Client: How does a binder cover a helical surface that is greasy in one stretch and mixes aromatic rings with charges in the next? That is the problem at this site on a tetratricopeptide repeat protein from Haliea.

The target is: MGVMRWIKKSIKAYLAHKYYIRAHGEMRTDAIYSINRAVKLEPDKSRIPEYLELKGQIQKGIGREDESRATFEEALLYIKQHPQFCSGPSFKVLLHRIEKELEASSFSA

The starting minibinder is: MTKEEVKKIYDKQFKEAKEDLKEPKKEALKFKIENGLDVKSLDKDNKDLMDSLDEFMKKLWKKIEKALN

A model of the two together, with the target as the first chain:
């Protein structure tokens, strides 16, 4: 049965998108809840590292440095564990940005 | 698969999605309280999401209907 799965995926993708847009507009502590909802709902797993990068940026911006580092580490690991859909030039750029964030956070220790 | 069978599946998924949004409202309230955040926008934020879902589902049904014809 493909129809039920397709409808369910379509709904989840739409809601994940709405939560992601909300997180971008909030960019404060409220946005952490929204981006977590986007990650939970997103059926296109190639989008997860981008969501986690945003989450890490939000956490850094509100002063939650340890949480930000953990989130960037999670994003890095996700890319490395899923080369089947986390590959190509855009992921090389994303990976580079995440690595720079992790290097910067270790500098402040 | 008939249009009526697809409609039953669609209606079930729509109902489940609306029910699922009730849990996030409770979770959002808990999150706001735990982090000392203003709770005044909670009802509006949830209503906006529900309205967006309603609009999306109407468009989704039209797409399904077109594909069945």
């Amino acid at each position: 049965m493909g129809v039920m799965r397709w409808i369910k995926k379509s709904i989840k993708a739409y809601l994940a998108h709405k939560y992601y847009i909300r997180a971008h507009g909030e960019m404060r502590t409220d946005a952490i809840y929204s981006i977590n909802r986007a990650v939970k709902l997103e059926p296109d797993k190639s989008r997860i590292p981008e969501y986690l990068e945003l989450k890490g940026q939000i956490q850094k911006g509100i002063g939650r440095e340890d949480e930000s580092r953990a989130t960037f580490e999670e994003a890095l690991l996700y890319i490395k564990q899923h080369p089947q859909f986390c590959s190509g030039p855009s992921f090389k750029v994303l990976l580079h940005r995440i690595e720079k964030e992790l290097e910067a956070s270790s500098f402040s220790a | 698969m008939t249009k009526e069978e697809v409609k039953k599946i669609y209606d079930k998924q729509f109902k489940e999605a609306k029910e699922d949004l009730k849990e996030p409202k409770k979770e959002a309230l808990k999150f706001k309280i735990e982090n000392g955040l203003d709770v005044k926008s909670l009802d509006k934020d949830n209503k906006d999401l529900m309205d967006s879902l309603d609009e999306f589902m109407k468009k989704l049904w039209k797409k399904i209907e077109k594909a069945l014809n």

Consultant: It has to bury the nonpolar groups while leaving the charges with water or a partner. In the starting design, both binder helices cover the stretch containing target Trp6, Ile7, Ile11 and Tyr14. The first helix and the following loop also reach the area around target Asp30, Tyr33 and Arg37. All structures and outcomes here are computed, so statements about binding describe a predicted interface, with no experiment behind them.

Client: Take the best design so far as the baseline for each mutant. What does F31L do in the first helix?

Consultant: Predicted binding is reduced. Binder Phe31 lies against target Thr29, Ile32 and Tyr33, whereas leucine reaches only Tyr33. Although binder Pro24 picks up packing against that tyrosine, the broad ring seems to cover this patch better than a smaller, branched side chain.

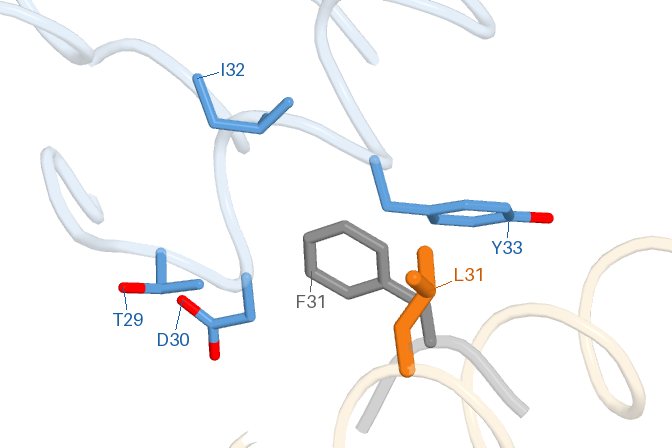
F31L near target Thr29, Asp30, Ile32 and Tyr33, with the old side chain gray, the new one orange and target residues blue. Dashes in these pictures mark polar contacts in a single prediction; the text goes by what most predictions agree on, which may be fewer bonds.

Client: And E27L, a turn earlier?

Consultant: Computed binding stays about level. Glutamate and leucine both rest on target Tyr33. The carbon stem of glutamate probably supplies what this contact needs, leaving little for a greasier residue to add.

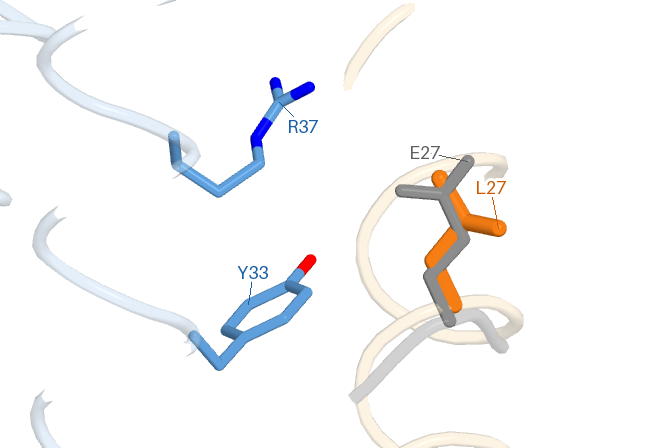
E27L beside target Tyr33 and Arg37.

Client: What about F56E, in the second helix?

Consultant: Computed binding goes down sharply. Binder Phe56 sits against target Ser10, Ile11 and Tyr14, and with glutamate there the binder has no reliable placement. The likely cost is losing the ring while pushing a charge into largely nonpolar surroundings.

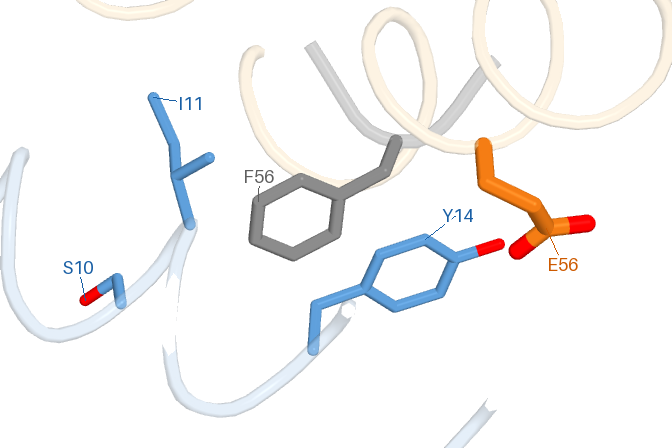
F56E with target Ser10, Ile11 and Tyr14.

Client: How does the opposite charge, F56K, fare?

Consultant: Predicted binding is greatly reduced here too, and the arrangement of the complex is again uncertain. Since either sign has this effect, the surface around target Ile11 and Tyr14 appears to disfavor buried charge in general.

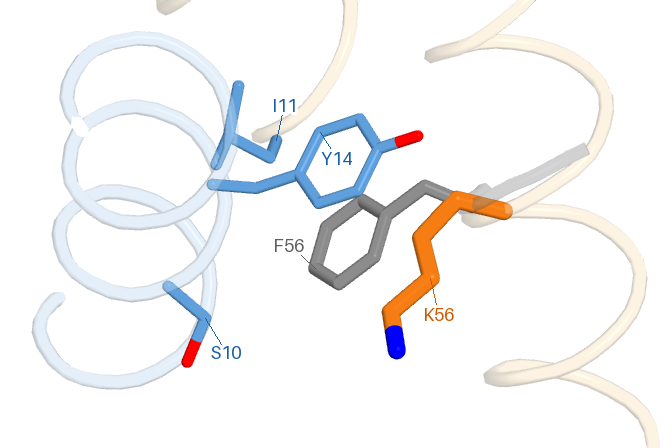
F56K with target Ser10, Ile11 and Tyr14.

Client: What happens with L37V, in the loop?

Consultant: It leaves predicted binding essentially unchanged. Binder Leu37 touches target Thr29 and Asp30, while the shorter valine keeps only Thr29. Binder Leu49 also loses target Leu15. Apparently neither lost contact matters much in this mutant.

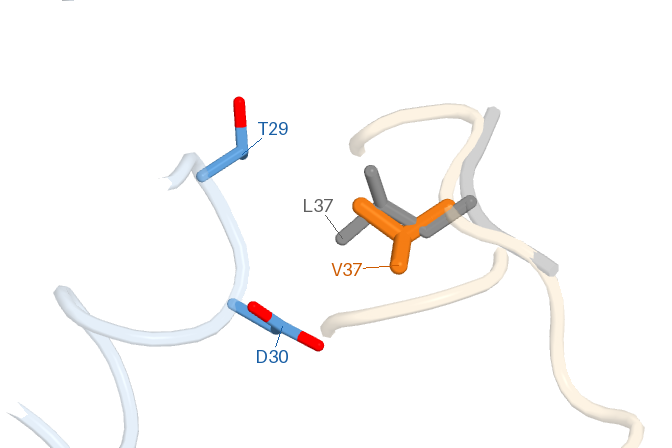
L37V next to target Thr29 and Asp30.

Client: And L53K, in the second helix?

Consultant: There is a large drop in computed binding. Binder Leu53 only grazes target Ile11, Tyr14 and Leu15, yet the lysine mutant cannot be placed with confidence. Those light contacts hardly explain so much. Lysine may bring charge into a sheltered, greasy space, or disturb packing between the binder's own helices.

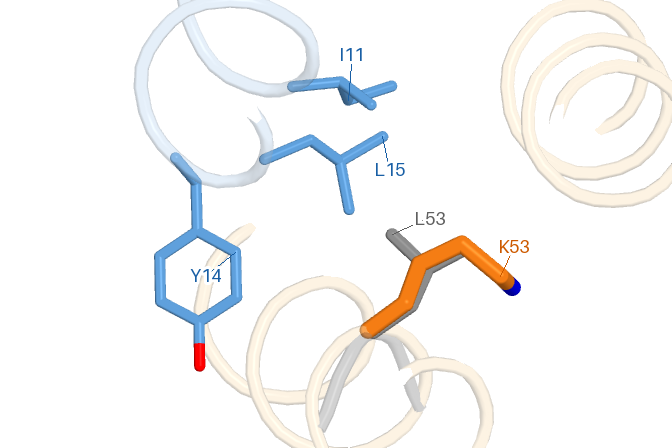
L53K near target Ile11, Tyr14 and Leu15.

Client: What does the same exchange do in the first helix, as L21K?

Consultant: Predicted binding is severely reduced. Binder Leu21 makes just glancing contact with target Tyr19, and no dependable bound arrangement emerges with lysine. The cause is uncertain, but a leucine can support the fold or exclude water while making little direct contact.

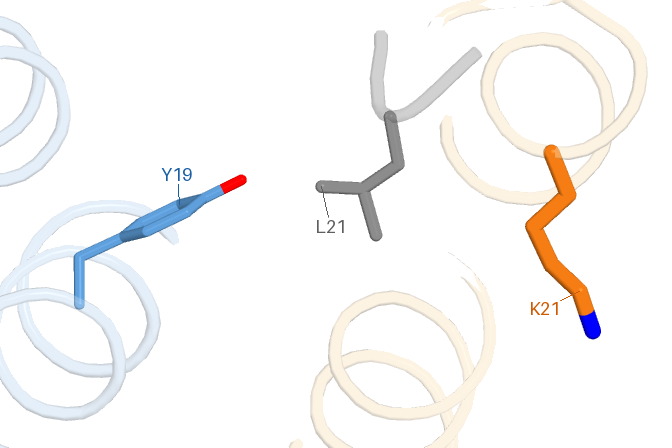
L21K laid onto the earlier design's pose, beside target Tyr19.

Client: How about a larger side chain in that helix, A17L?

Consultant: Computed binding falls a long way. Both alanine and leucine meet target Ile11, but the surroundings change. Binder Met1, Gln13 and Leu60 lose target Val3, Ile7 and Ser10 respectively, while binder Tyr10 gains Ile7. This suggests a tight space where extra bulk shifts the helices out of their fit.

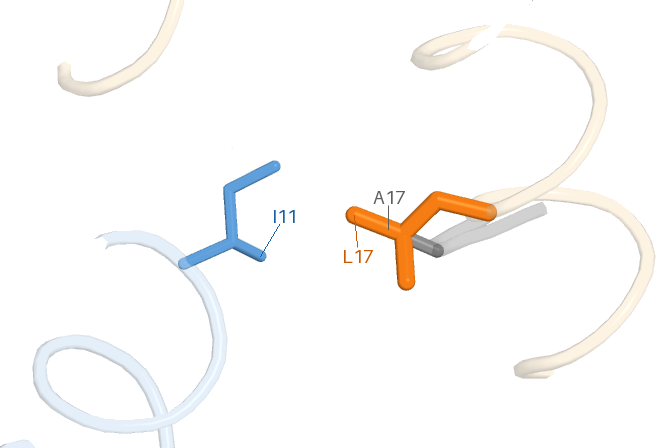
A17L opposite target Ile11.

Client: And L60W, in the second helix?

Consultant: That substitution reduces predicted binding. Binder Leu60 contacts target Trp6 and Ser10, and tryptophan adds target Ile7, as does binder Tyr10. However, binder Phe56 loses target Ser10 and Ile11, and binder Met1 leaves target Val3. The large ring seems to gain its contact at a neighbor's expense.

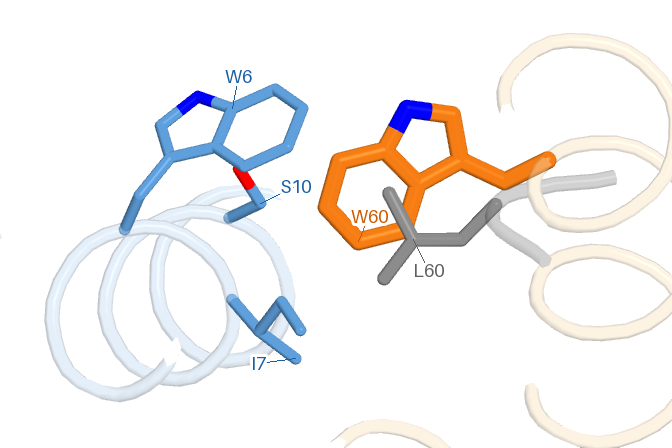
L60W among target Trp6, Ile7 and Ser10.

Client: What comes of removing a first-helix charge with K32Q?

Consultant: Predicted binding is about the same. The salt bridge from binder Lys32 to target Asp30 disappears, and glutamine finds no lasting partner. Binder Asp20 now pairs with target Arg37, though binder Lys25 also brings a like charge against that arginine. Binder Pro24 loses its links to target Tyr33 and Arg37, and binder Glu27 leaves Tyr33. The new salt bridge may offset these losses.

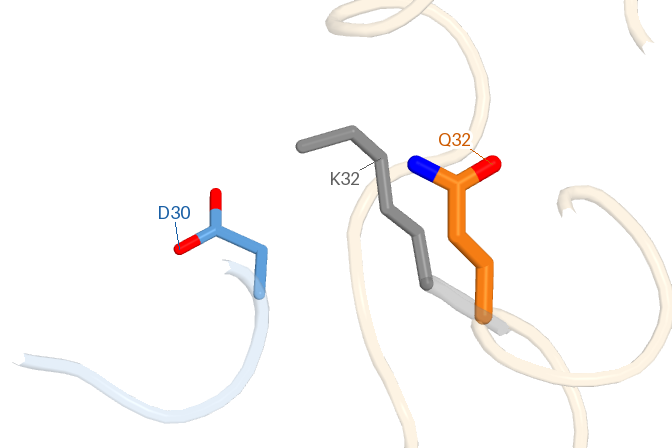
K32Q near target Asp30.

Client: And K63A, toward the end of the second helix?

Consultant: Computed binding hardly moves. Binder Lys63 lies along target Trp6, which alanine does not steadily reach, and binder Leu49 trades target Leu15 for Arg22. The lysine contact looks dispensable, perhaps because binder Leu60 and Ile64 still cover that tryptophan.

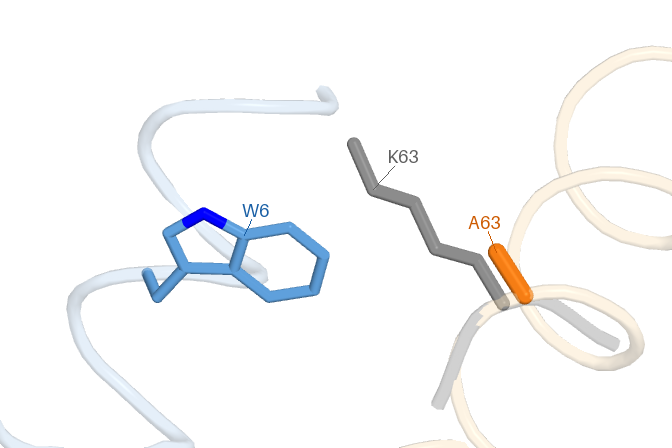
K63A beside target Trp6.

Client: What does I9W do, early in the first helix?

Consultant: Computed binding goes down. Binder Ile9 touches target Met4, and tryptophan extends to Ile7 and Lys8 as well. Meanwhile binder Gln13 loses target Ile7, binder Met1 moves from target Val3 to Met4, and binder Leu49 from target Leu15 to Arg22. As with L60W, a wider reach may disrupt the surrounding fit.

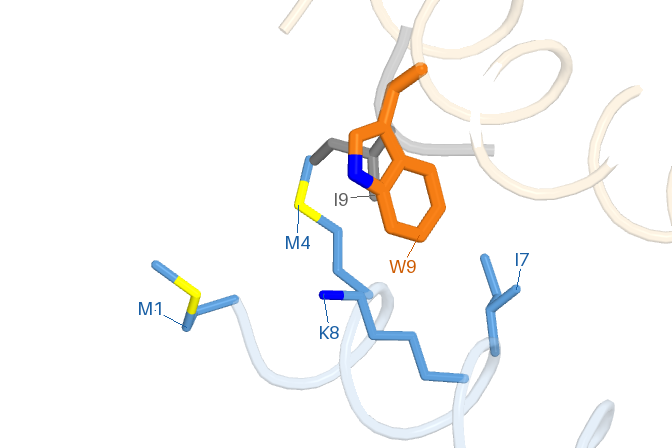
I9W with target Met1, Met4, Ile7 and Lys8.

Client: And L49V, in the second helix?

Consultant: This mutant has reduced predicted binding. Binder Leu49 spans target Leu15 and Tyr19, while valine holds only Tyr19. Other mutants lose the Leu15 contact without penalty, so that alone is an incomplete explanation. Valine's shorter reach and weaker preference for helices may both contribute.

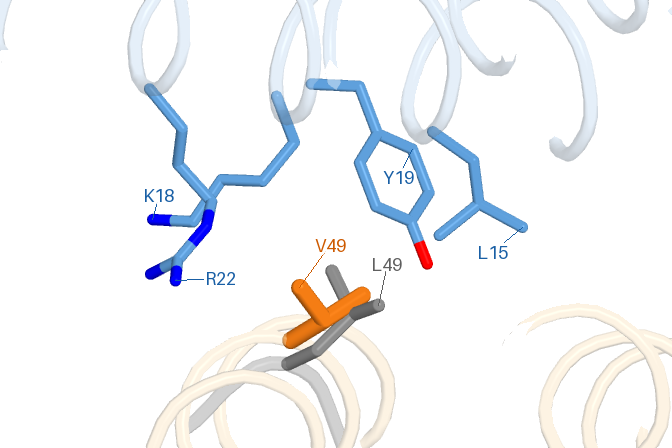
L49V near target Leu15, Lys18, Tyr19 and Arg22.

Client: What about reversing a first-helix charge with E27K?

Consultant: Predicted binding is effectively unchanged. Lysine leans on target Tyr33 just as glutamate does, despite coming close to the like charge of target Lys40. With acidic, basic and nonpolar residues faring alike, binder position 27 seems permissive.

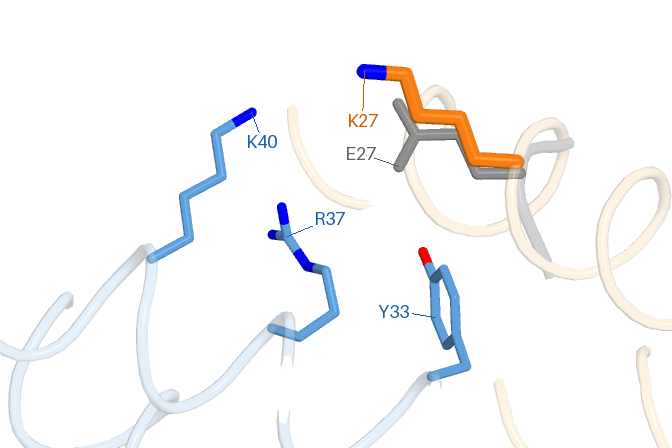
E27K with target Tyr33, Arg37 and Lys40.

Client: And its neighbor, A28H?

Consultant: Predicted binding is improved, and this mutant replaces the starting design as the baseline. Binder Ala28 simply touches target Tyr33. Histidine keeps that contact and adds a hydrogen bond to target Asp30, so a ring that can both pack and donate a hydrogen bond plausibly suits this mixed patch. The gain comes even though binder Glu27 and Lys63 lose target Tyr33 and Trp6 respectively, and binder Asp45 nears the like charge of target Asp30.

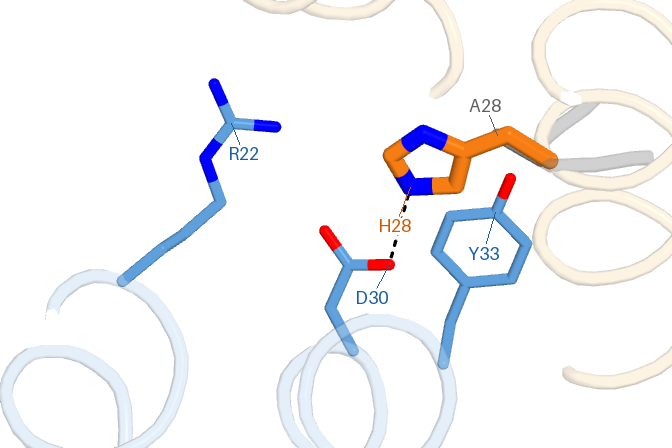
A28H among target Arg22, Asp30 and Tyr33.

Client: With His28 in the binder, what does V6A do in the first helix?

Consultant: There is no real change in computed binding. Binder Val6 only brushes target Val3, and alanine makes no persistent contact, so there is probably little to lose. The baseline keeps valine.

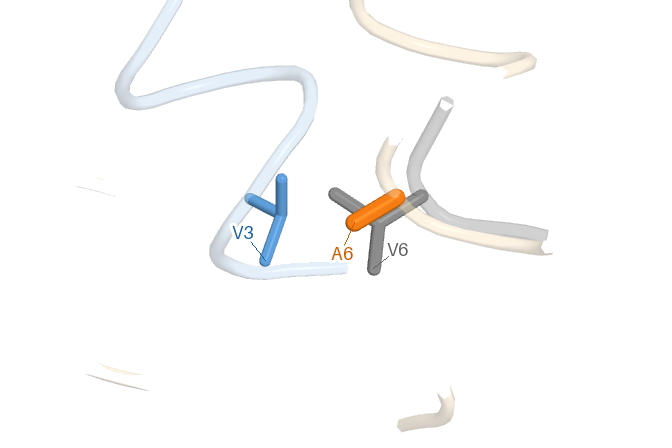
V6A near target Val3.

Client: And P24A, further along that helix?

Consultant: Computed binding goes up, so P24A joins A28H in the baseline. Like proline, alanine makes a backbone hydrogen bond to target Tyr33 and rests against target Arg37. The differences lie nearby: binder Asp20 forms a salt bridge with Arg37, and binder Leu21 settles onto target Leu15 and Tyr19, while binder Ala17 leaves target Ile11. Proline lacks the amide hydrogen that a regular helix uses, so replacing it may let this segment seat more favorably.

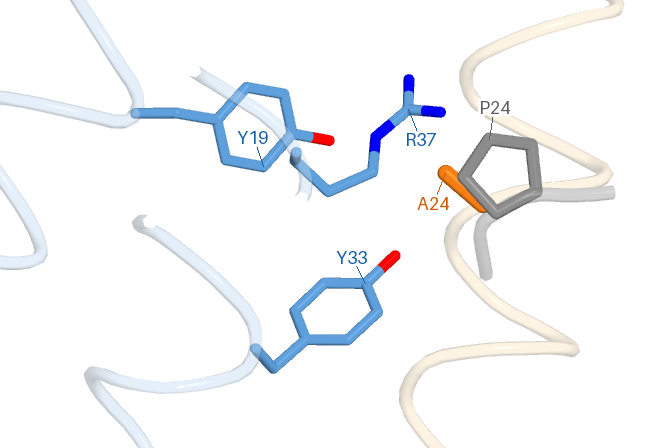
P24A with target Tyr19, Tyr33 and Arg37.

Client: What does F56L do in the second helix of that baseline?

Consultant: Predicted binding holds roughly steady, and the substitution is not carried forward. Leucine retains target Ile11 and Tyr14 but gives up Ser10. Binder Tyr10, Phe14 and Leu53 gain target Ile7, Ile11 and Leu15 respectively, while binder Met1, Leu21 and Met57 lose target Val3, Tyr19 and Ile11. Set beside the charged mutants on the earlier baseline, this suggests that nonpolar character matters more here than an aromatic ring.

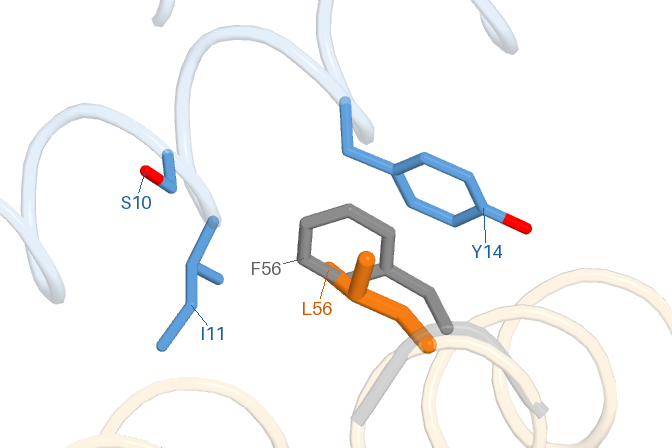
F56L with target Ser10, Ile11 and Tyr14.

Client: Which design comes out best overall?

Consultant: The one carrying A28H and P24A. Its predicted binding is greatly improved over the start, and its interface is modelled with confidence.

Its sequence is: MTKEEVKKIYDKQFKEAKEDLKEAKKEHLKFKIENGLDVKSLDKDNKDLMDSLDEFMKKLWKKIEKALN

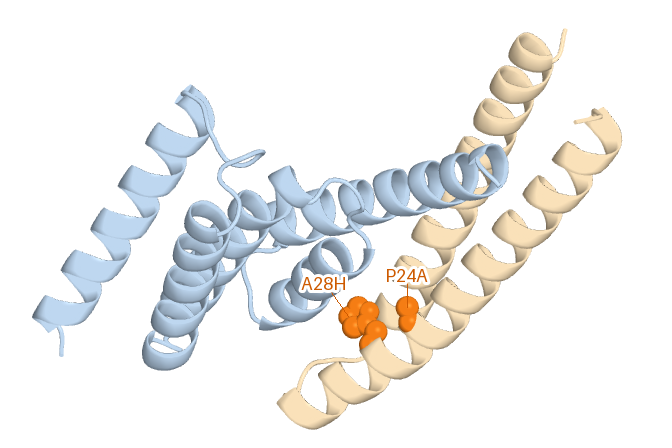
The whole final complex, with the target pale blue, the binder pale orange and the side chains changed by A28H and P24A as orange spheres.

Client: So what does this target want from a binder?

Consultant: Along the greasy stretch, the predictions favor nonpolar side chains of fitting size. That means phenylalanine or leucine at binder position 56, over target Ile11 and Tyr14, and leucines at binder positions 21, 49 and 53, in the region of target Leu15 and Tyr19. Binder Ile9 and Leu60 suit the end around target Met4 and Trp6.

At the mixed patch, they favor binder Phe31 across target Thr29, Ile32 and Tyr33, with binder His28 hydrogen bonding to target Asp30. Alanine is preferred to proline at binder position 24, where it comes with a salt bridge from binder Asp20 to target Arg37. Binder positions 6, 27, 32, 37 and 63 tolerate the substitutions tried.

The predictions argue most strongly against either charge at binder position 56, lysine at 21 or 53, and leucine's bulk at 17. They also disfavor tryptophan at 9 or 60, and trimming binder Phe31 to leucine or Leu49 to valine.